# Mutating an antibody Fv against a VapC toxin

The target is a type II toxin-antitoxin system VapC family toxin from Rhizobium.

Target sequence: MRVIDSSVWIEILADGPCAGRLLEDVPAPQEIAMPSIIELELAKWIAREADSATLRKFLAFSSQCISAPLDTKRALMAAEVHRDLKLATADAIVYAAALEFEAELVTCDRHFESLPQVLYIPNK

Starting Fv, with heavy (HC) and light (LC) chains each numbered sequentially: VH: EVQLVESGGGLVQPGGSLRLSCATSGFTFSRSFMSWVRQAPGKGLVWIGEVLIFAGFANYTPSLKDQFTISRDNAKNTLYLQMNSLRAEDTAVYYCTREYVKRNSTREDKRIYWGQGTLVTVSS VL: DIQMTQSPSSLSASVGDRVTITCRASQDIDEYLNWYQQKPGKAPKLLIYYAKKLQSGVPSRFSGSGSGTDFTFTISSLQPEDIATYYCQQDYDFIYTFGQGTKLEIK

The predicted pose of the binder on its target:
């Protein structure tokens, strides 16, 4: 089970220098927990930087993932993560989802580098 | 100019295997949604599957997924179709396709490019 | 997967006639429907996408309409070069499906 952070999706979709390497860490959709905050971030980025067909294909893929909406339980866990680990609110929501699903968080964001259950892949 | 050229078709015996290639030029291959479609002689079009740009695997028509594997080689700008356990009903012209959306600030214009196809004949 | 049913399977018309082909989806696909033309011995060519948007370079005699489950493709004034088989195809789902095709002949 994995949570794929927005930084990873964006590097892949932009065909950045690390895109080929990062694709190796994206499992089948049944092995992905998809937080709704990541769907929000990707929907905004794809609509701005790509096109409506790419957005449709990503949302169709996301619909096959395990849904991780921001419910009350996860929101309260994210509040503790934000306070205790000094993560920004969005990052805290993503990490809380990874903790709840017992999932490995795959990310290019160095703010997660030292945390448990994180596969940090630098993209710079 | 966009070019899609299928190759690797021919005569194969039932139970055999074959790998088709789609050589491409004139666009950024690694950022393209690529598909395979087949058409049996005198019959309609059947979508086989599509390779994604944000995941390391392809989507397939469910009845075909055990028999066919789609892959891409970004270094060679080539799409592949591996076909196994071939039967007489797999006799068809096989096309590769590219979906592209031309976008400006006010509208999108969808384009679908097709190769000329390669014939696969499965016969004893 | 989403089944697409075209009607009629074949049809014959005279030059200048209005031609209508219908396509029905097994579930609501919004407007995510494409129309293709395939001439004998050639690869298919996209004419219409998103139910009613005409692709660039396609003559204005071609049009599409509909949403949900029922879709219509129209040639307002049939020309000799319009002899082809026409296919609808949904791209609502990430598994795409085609209709069985409509063979159009000139009387």
């Amino acid at each position: 089970m994995r949570v794929i952070d927005s930084s990873v999706w964006i590097e892949i979709l932009a065909d950045g220098p690390c895109a080929g390497r990062l694709l190796e860490d994206v499992p089948a959709p049944q092995e992905i927990a998809m937080p709704s905050i990541i769907e929000l971030e990707l929907a905004k980025w794809i609509a701005r930087e790509a096109d409506s067909a790419t957005l449709r294909k990503f949302l169709a893929f996301s619909s096959q993932c395990i849904s991780a909406p921001l419910d009350t339980k996860r929101a309260l866990m994210a509040a503790e993560v934000h306070r205790d680990l000094k993560l920004a609110t969005a990052d805290a929501i993503v990490y809380a989802a990874a903790l709840e699903f017992e999932a490995e968080l795959v990310t290019c964001d160095r703010h997660f580098e030292s945390l448990p259950q994180v596969l940090y892949i630098p993209n710079k | 100019e966009v070019q899609l050229v299928e190759s690797g078709g021919g005569l194969v015996q039932p139970g055999g295997s074959l790998r088709l290639s789609c050589a491409t030029s004139g666009f950024t291959f690694s950022r393209s949604f690529m598909s395979w479609v087949r058409q049996a002689p005198g019959k309609g079009l059947v979508w086989i599957g599509e390779v994604l740009i944000f995941a390391g695997f392809a989507n397939y028509t469910p009845s075909l997924k055990d028999q066919f594997t789609i892959s891409r080689d970004n270094a060679k700008n080539t799409l592949y179709l591996q076909m196994n356990s071939l039967r007489a009903e797999d006799t068809a012209v096989y096309y590769c396709t590219r979906e592209y959306v031309k976008r400006n600030s006010t509208r999108e214009d969808k384009r679908i490019y097709w190769g000329q196809g390669t014939l696969v004949t499965v016969s004893s | 997967d989403i089944q697409m049913t075209q009607s009629p399977s074949s049809l014959s018309a005279s030059v200048g006639d209005r031609v209508t082909i219908t396509c029905r989806a097994s579930q609501d696909i919004d407007e995510y429907l494409n129309w293709y033309q395939q001439k004998p011995g050639k690869a298919p060519k996209l004419l219409i996408y998103y139910a009613k948007k005409l692709q660039s370079g396609v003559p204005s005699r071609f049009s599409g309409s509909g949403s949900g489950t029922d879709f219509t493709f129209t040639i307002s004034s049939l020309q000799p070069e319009d002899i082809a088989t026409y296919y609808c195809q949904q791209d609502y789902d990430f598994i795409y499906t085609f209709g069985q095709g409509t063979k159009l002949e000139i009387k």

Every structure and outcome here comes from computation, not measurement.

## Candidate 1

Would I regret ordering HC F54W, HC R103K and LC F94T together?

Result: No, predicted binding improves greatly, making this the working design.

In CDR-H2, HC W54 covers the same mostly hydrophobic patch as phenylalanine: target W9, L13, K57, F58 and F61. HC K103 preserves arginine's hydrogen bonds to the target backbone, while LC T94 largely withdraws from target Q64. The bigger ring may fill the patch better, but this combination cannot assign credit.

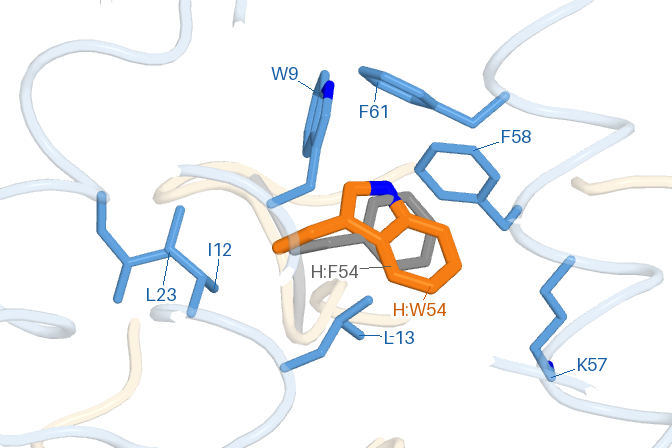
HC F54W, old side chain gray and new orange, among blue target residues including W9, L13 and F61. Only one of the repeated predictions is pictured each time, with dashes for its possible hydrogen bonds; the text goes by what most predictions agree on, which may be fewer bonds.

## Candidate 2

My budget covers only predicted improvements. Does HC F33Y qualify?

Result: It doesn't; predicted binding goes down.

HC F33, in CDR-H1, rests against target T54 and K57. Tyrosine keeps the latter contact and hydrogen-bonds to the threonine. That bond may not repay the cost of stripping water from the hydroxyl.

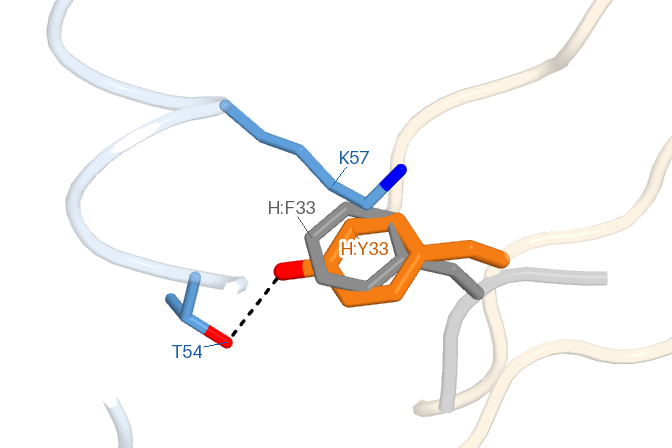
HC F33Y beside target T54 and K57.

## Candidate 3

Briefly: what do HC L52F and LC Y32A do to binding?

Result: They severely impair it, as modelled.

HC position 52 meets target F61 either way, but alanine in CDR-L1 hardly reaches target R56, where LC Y32 lay. Losing that ring, crowding CDR-H2, or both could be responsible.

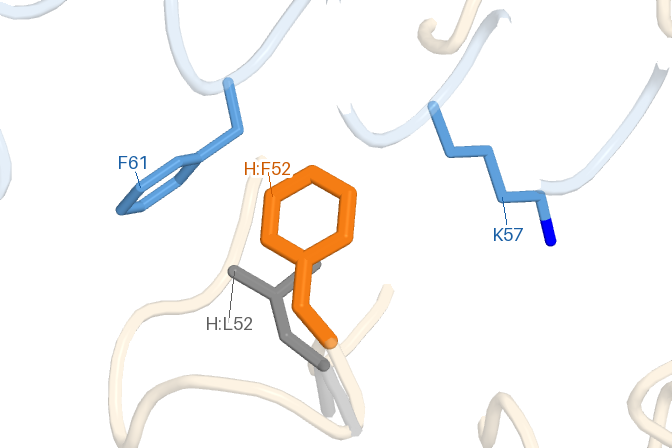
HC L52F near target K57 and F61.

## Candidate 4

Is the predicted effect of HC K103L on affinity positive, negative, or null?

Result: Negative.

In CDR-H3, lysine donates hydrogen bonds to the backbone of target A47 and A50. Leucine can only lean on the latter, and HC E108 also loses its bond to the target S52 backbone. A new backbone bond between HC N104 and target E49 apparently cannot compensate.

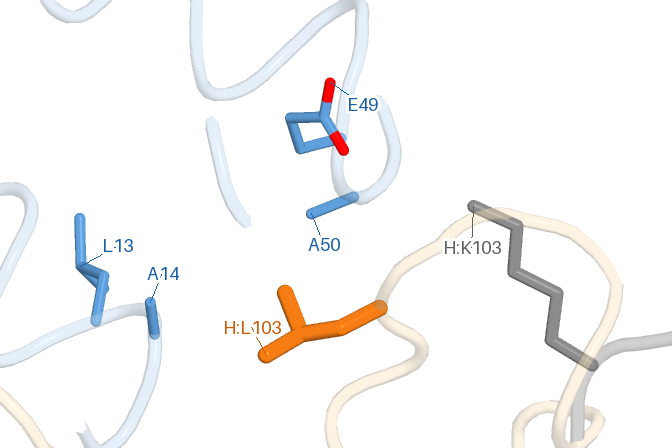
HC K103L near target E49 and A50, with the old binder overlaid on the new pose.

## Candidate 5

Would I regret ordering HC W54F, HC F57Y and LC T94V?

Result: Not really; predicted binding is about the same, and the working design stays.

HC F54 retains the hydrophobic patch. HC Y57 trades contact with target P27 and A28 for a hydrogen bond to target Q64, while LC V94 only grazes target A60. Gains and losses may cancel.

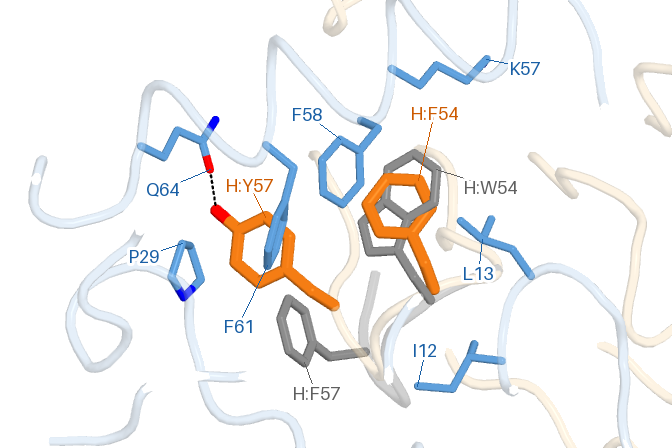
HC W54F and HC F57Y with target P29, F61 and Q64.

## Candidate 6

Does HC F33S with HC F57P earn a place in my budget?

Result: It doesn't; predicted binding falls sharply.

These mutations remove rings that lay against target T54 and K57, and against target P27, A28, P29 and F61. Proline may also distort CDR-H2. The complex cannot be modelled reliably, so the new contacts are unknown.

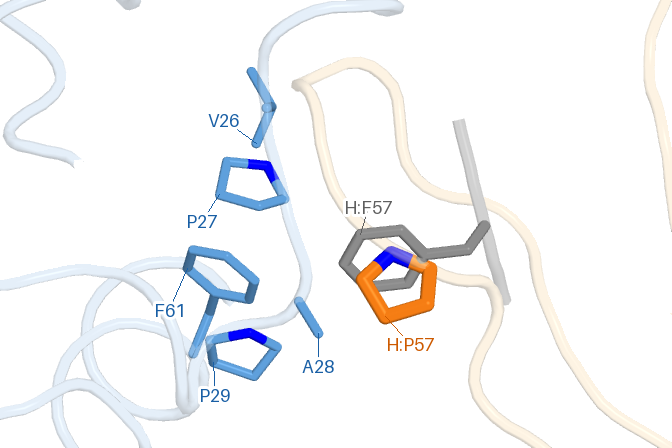
HC F57P placed on the earlier pose, near target P27, P29 and F61.

## Candidate 7

Briefly: HC E108K and predicted binding?

Result: Impairs it greatly.

This CDR-H3 glutamate hydrogen-bonds to the side chain and backbone of target S52. Lysine finds no lasting partner, and HC V101 and HC K103 lose contact with target D51. The carboxylate, which accepts hydrogen bonds, probably anchors the loop.

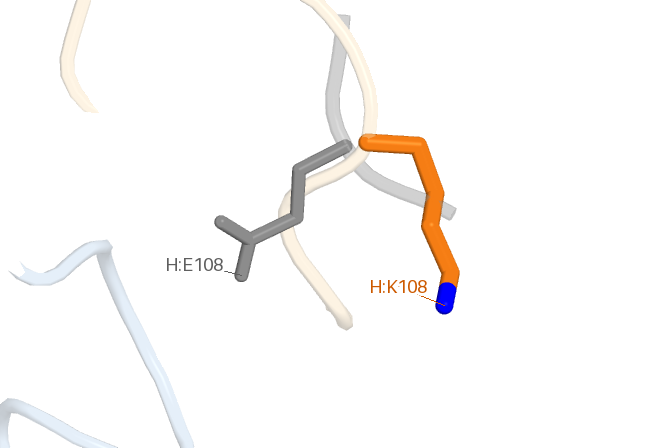
HC E108K, with the old binder overlaid on the new pose and no target residue close enough to draw.

## Candidate 8

Is the predicted effect of HC D109V plus LC Y92L positive, negative, or null?

Result: Positive; this becomes the working design.

HC position 109 makes no consistent target contact before or after. In CDR-L3, LC L92 keeps the bond to target R56, which uses the binder's backbone, and neighbouring LC D93 now meets target R56 and A60. That packing may help, though neither mutation is tested alone.

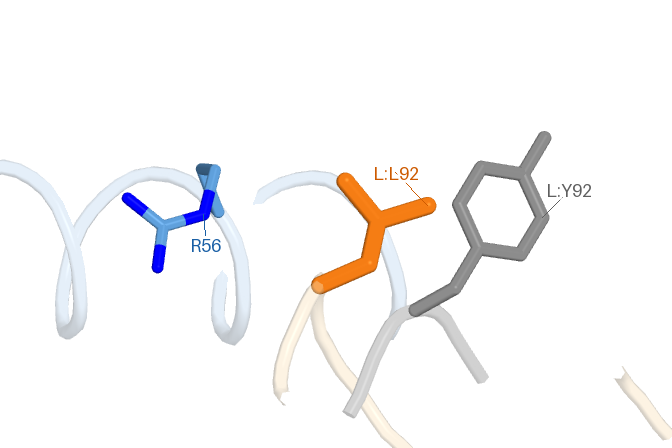
LC Y92L beside target R56.

## Candidate 9

Is HC W54F alone something I'd regret ordering?

Result: Probably; predicted binding gets worse.

Phenylalanine reaches the same target residues, while target F61 loses HC L52 and gains HC A55. Tryptophan's broader surface likely fits better. Candidate 5's other mutations may have offset this cost, although its background differs.

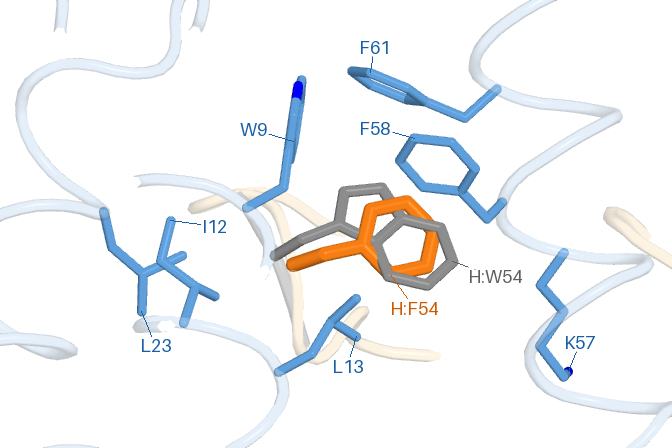
HC W54F among target W9, L13, F58 and F61.

## Candidate 10

I can fund only improvements. Do HC F33H, HC V101H and HC E108S together qualify?

Result: They don't; predicted binding drops steeply.

HC H101 hydrogen-bonds to target D51, where valine simply rested. However, HC H33 gives up most of phenylalanine's packing, HC S108 lets go of target S52, and the binder shifts. The losses seem to outweigh the new polar contacts.

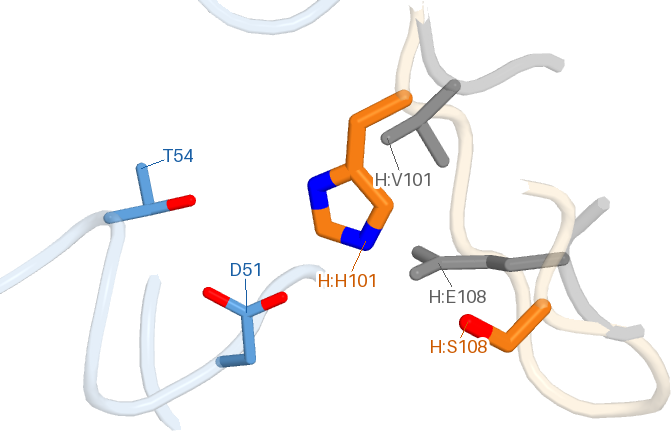
HC E108S and HC V101H near target D51 and T54, with the old binder overlaid on the new pose.

## Candidate 11

Briefly: how do HC W54F, HC A55Q and HC S105D affect predicted binding?

Result: They impair it greatly.

HC F54 keeps the patch, HC Q55 reaches target F61, and HC position 105 still has no stable partner. CDR-L3 loses contacts with target R56 and A60. The smaller ring probably contributes, but the local contacts do not explain so large a drop.

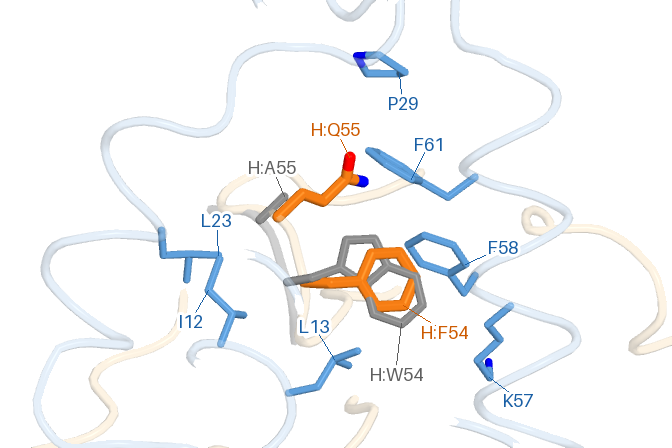
HC W54F and HC A55Q with target L13, L23 and F61.

## Candidate 12

Is the predicted effect of HC S30P plus HC E50P positive, negative, or null?

Result: Strongly negative.

HC P30 exchanges serine's hydrogen bond to target D15 for contact with target A19. HC P50 abolishes a salt bridge to target K57, and the binder moves. Lost polar bonds and proline's backbone constraints are both plausible causes.

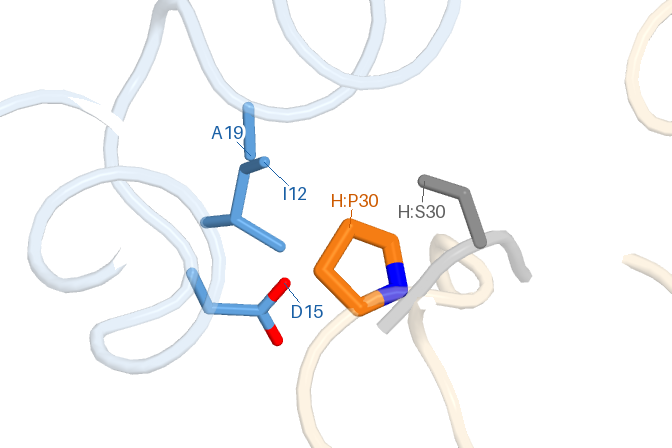
HC S30P near target D15 and A19, with the old binder overlaid on the new pose.

## Candidate 13

Would I regret ordering HC W54T with HC K103L?

Result: Probably; predicted binding gets far worse.

Threonine offers much less hydrophobic surface than tryptophan, and leucine cannot supply lysine's bonds to the target backbone. This fits candidates 4 and 9, but no dependable structure emerges to confirm it.

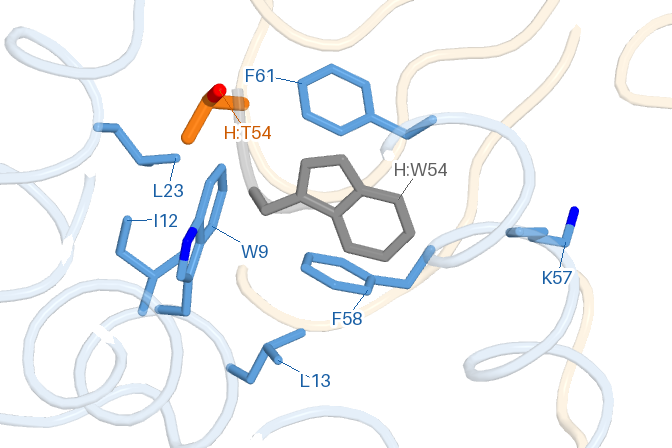
HC W54T placed on the earlier pose, among target W9, L13 and F61.

## Candidate 14

Does HC T28H qualify for my improvements-only budget?

Result: It doesn't; predicted binding is essentially flat.

Threonine only skims target D15, and histidine makes no persistent contact. This edge of CDR-H1 seems to contribute little, and candidate 8 remains the working design.

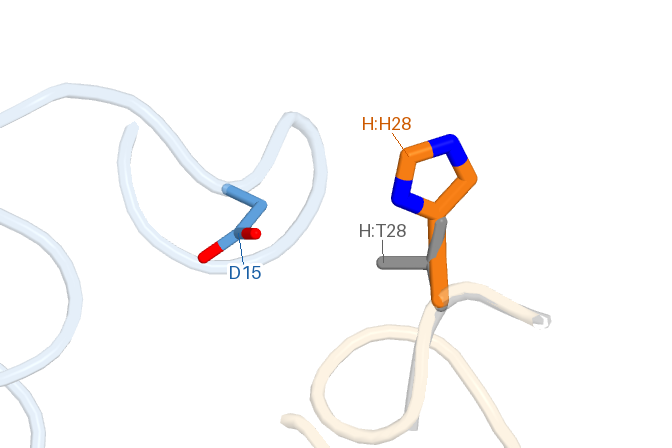
HC T28H near target D15.

## Candidate 15

Briefly: HC L52V and predicted binding?

Result: Improves it, and the mutation joins the working design.

The shorter valine gives up leucine's contact with target F61, while HC N59 gains a hydrogen bond to target Q64. Less bulk may let CDR-H2 settle more favorably, consistent with candidate 3. Other packing is lost too, so the contacts offer only a partial explanation.

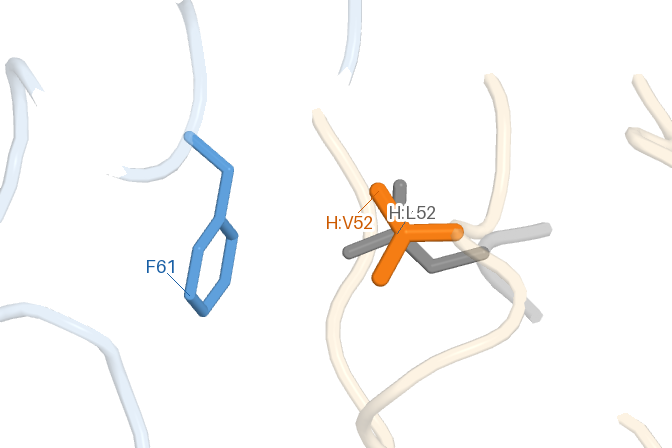
HC L52V beside target F61.

## What the target wants

Candidate 15 is the overall best, with a confidently modelled interface and far better predicted binding than the start. It carries HC L52V, HC F54W, HC R103K, HC D109V, LC Y92L and LC F94T.

Final sequence: VH: EVQLVESGGGLVQPGGSLRLSCATSGFTFSRSFMSWVRQAPGKGLVWIGEVVIWAGFANYTPSLKDQFTISRDNAKNTLYLQMNSLRAEDTAVYYCTREYVKKNSTREVKRIYWGQGTLVTVSS VL: DIQMTQSPSSLSASVGDRVTITCRASQDIDEYLNWYQQKPGKAPKLLIYYAKKLQSGVPSRFSGSGSGTDFTFTISSLQPEDIATYYCQQDLDTIYTFGQGTKLEIK

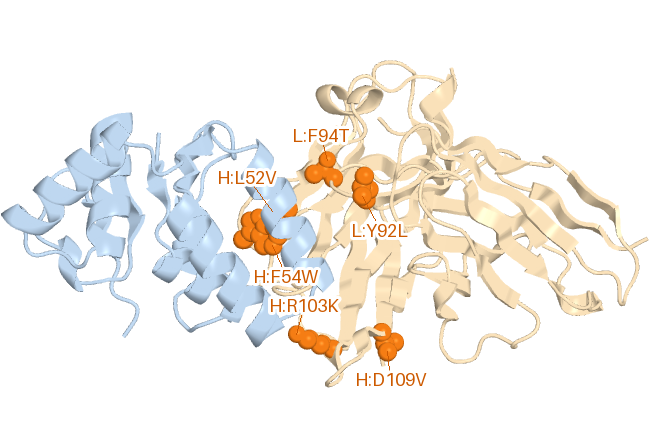
The final complex, target pale blue and binder pale orange, with side chains changed from the start as orange spheres.

The predictions favor a large aromatic at HC position 54, tryptophan over phenylalanine, against the target's helical patch around W9, L13, F58 and F61. Nearby they favor compact HC V52, phenylalanine at HC position 33, and probably a ring at HC position 57.

Polar partners surround this core. HC E50 and HC E99 pair with target K57, HC S30 bonds to target D15, and LC Y32 and the LC L92 backbone hold target R56. In CDR-H3, the predictions favor a hydrogen-bond donor at HC position 103 for the target backbone, and glutamate at HC position 108 for target S52.

They disfavor reversing that glutamate's charge, replacing HC K103 with leucine, or adding a hydroxyl to HC F33. Prolines at contact positions and small replacements for HC F33, HC W54 or LC Y32 also look costly, though that evidence comes only from combined mutations.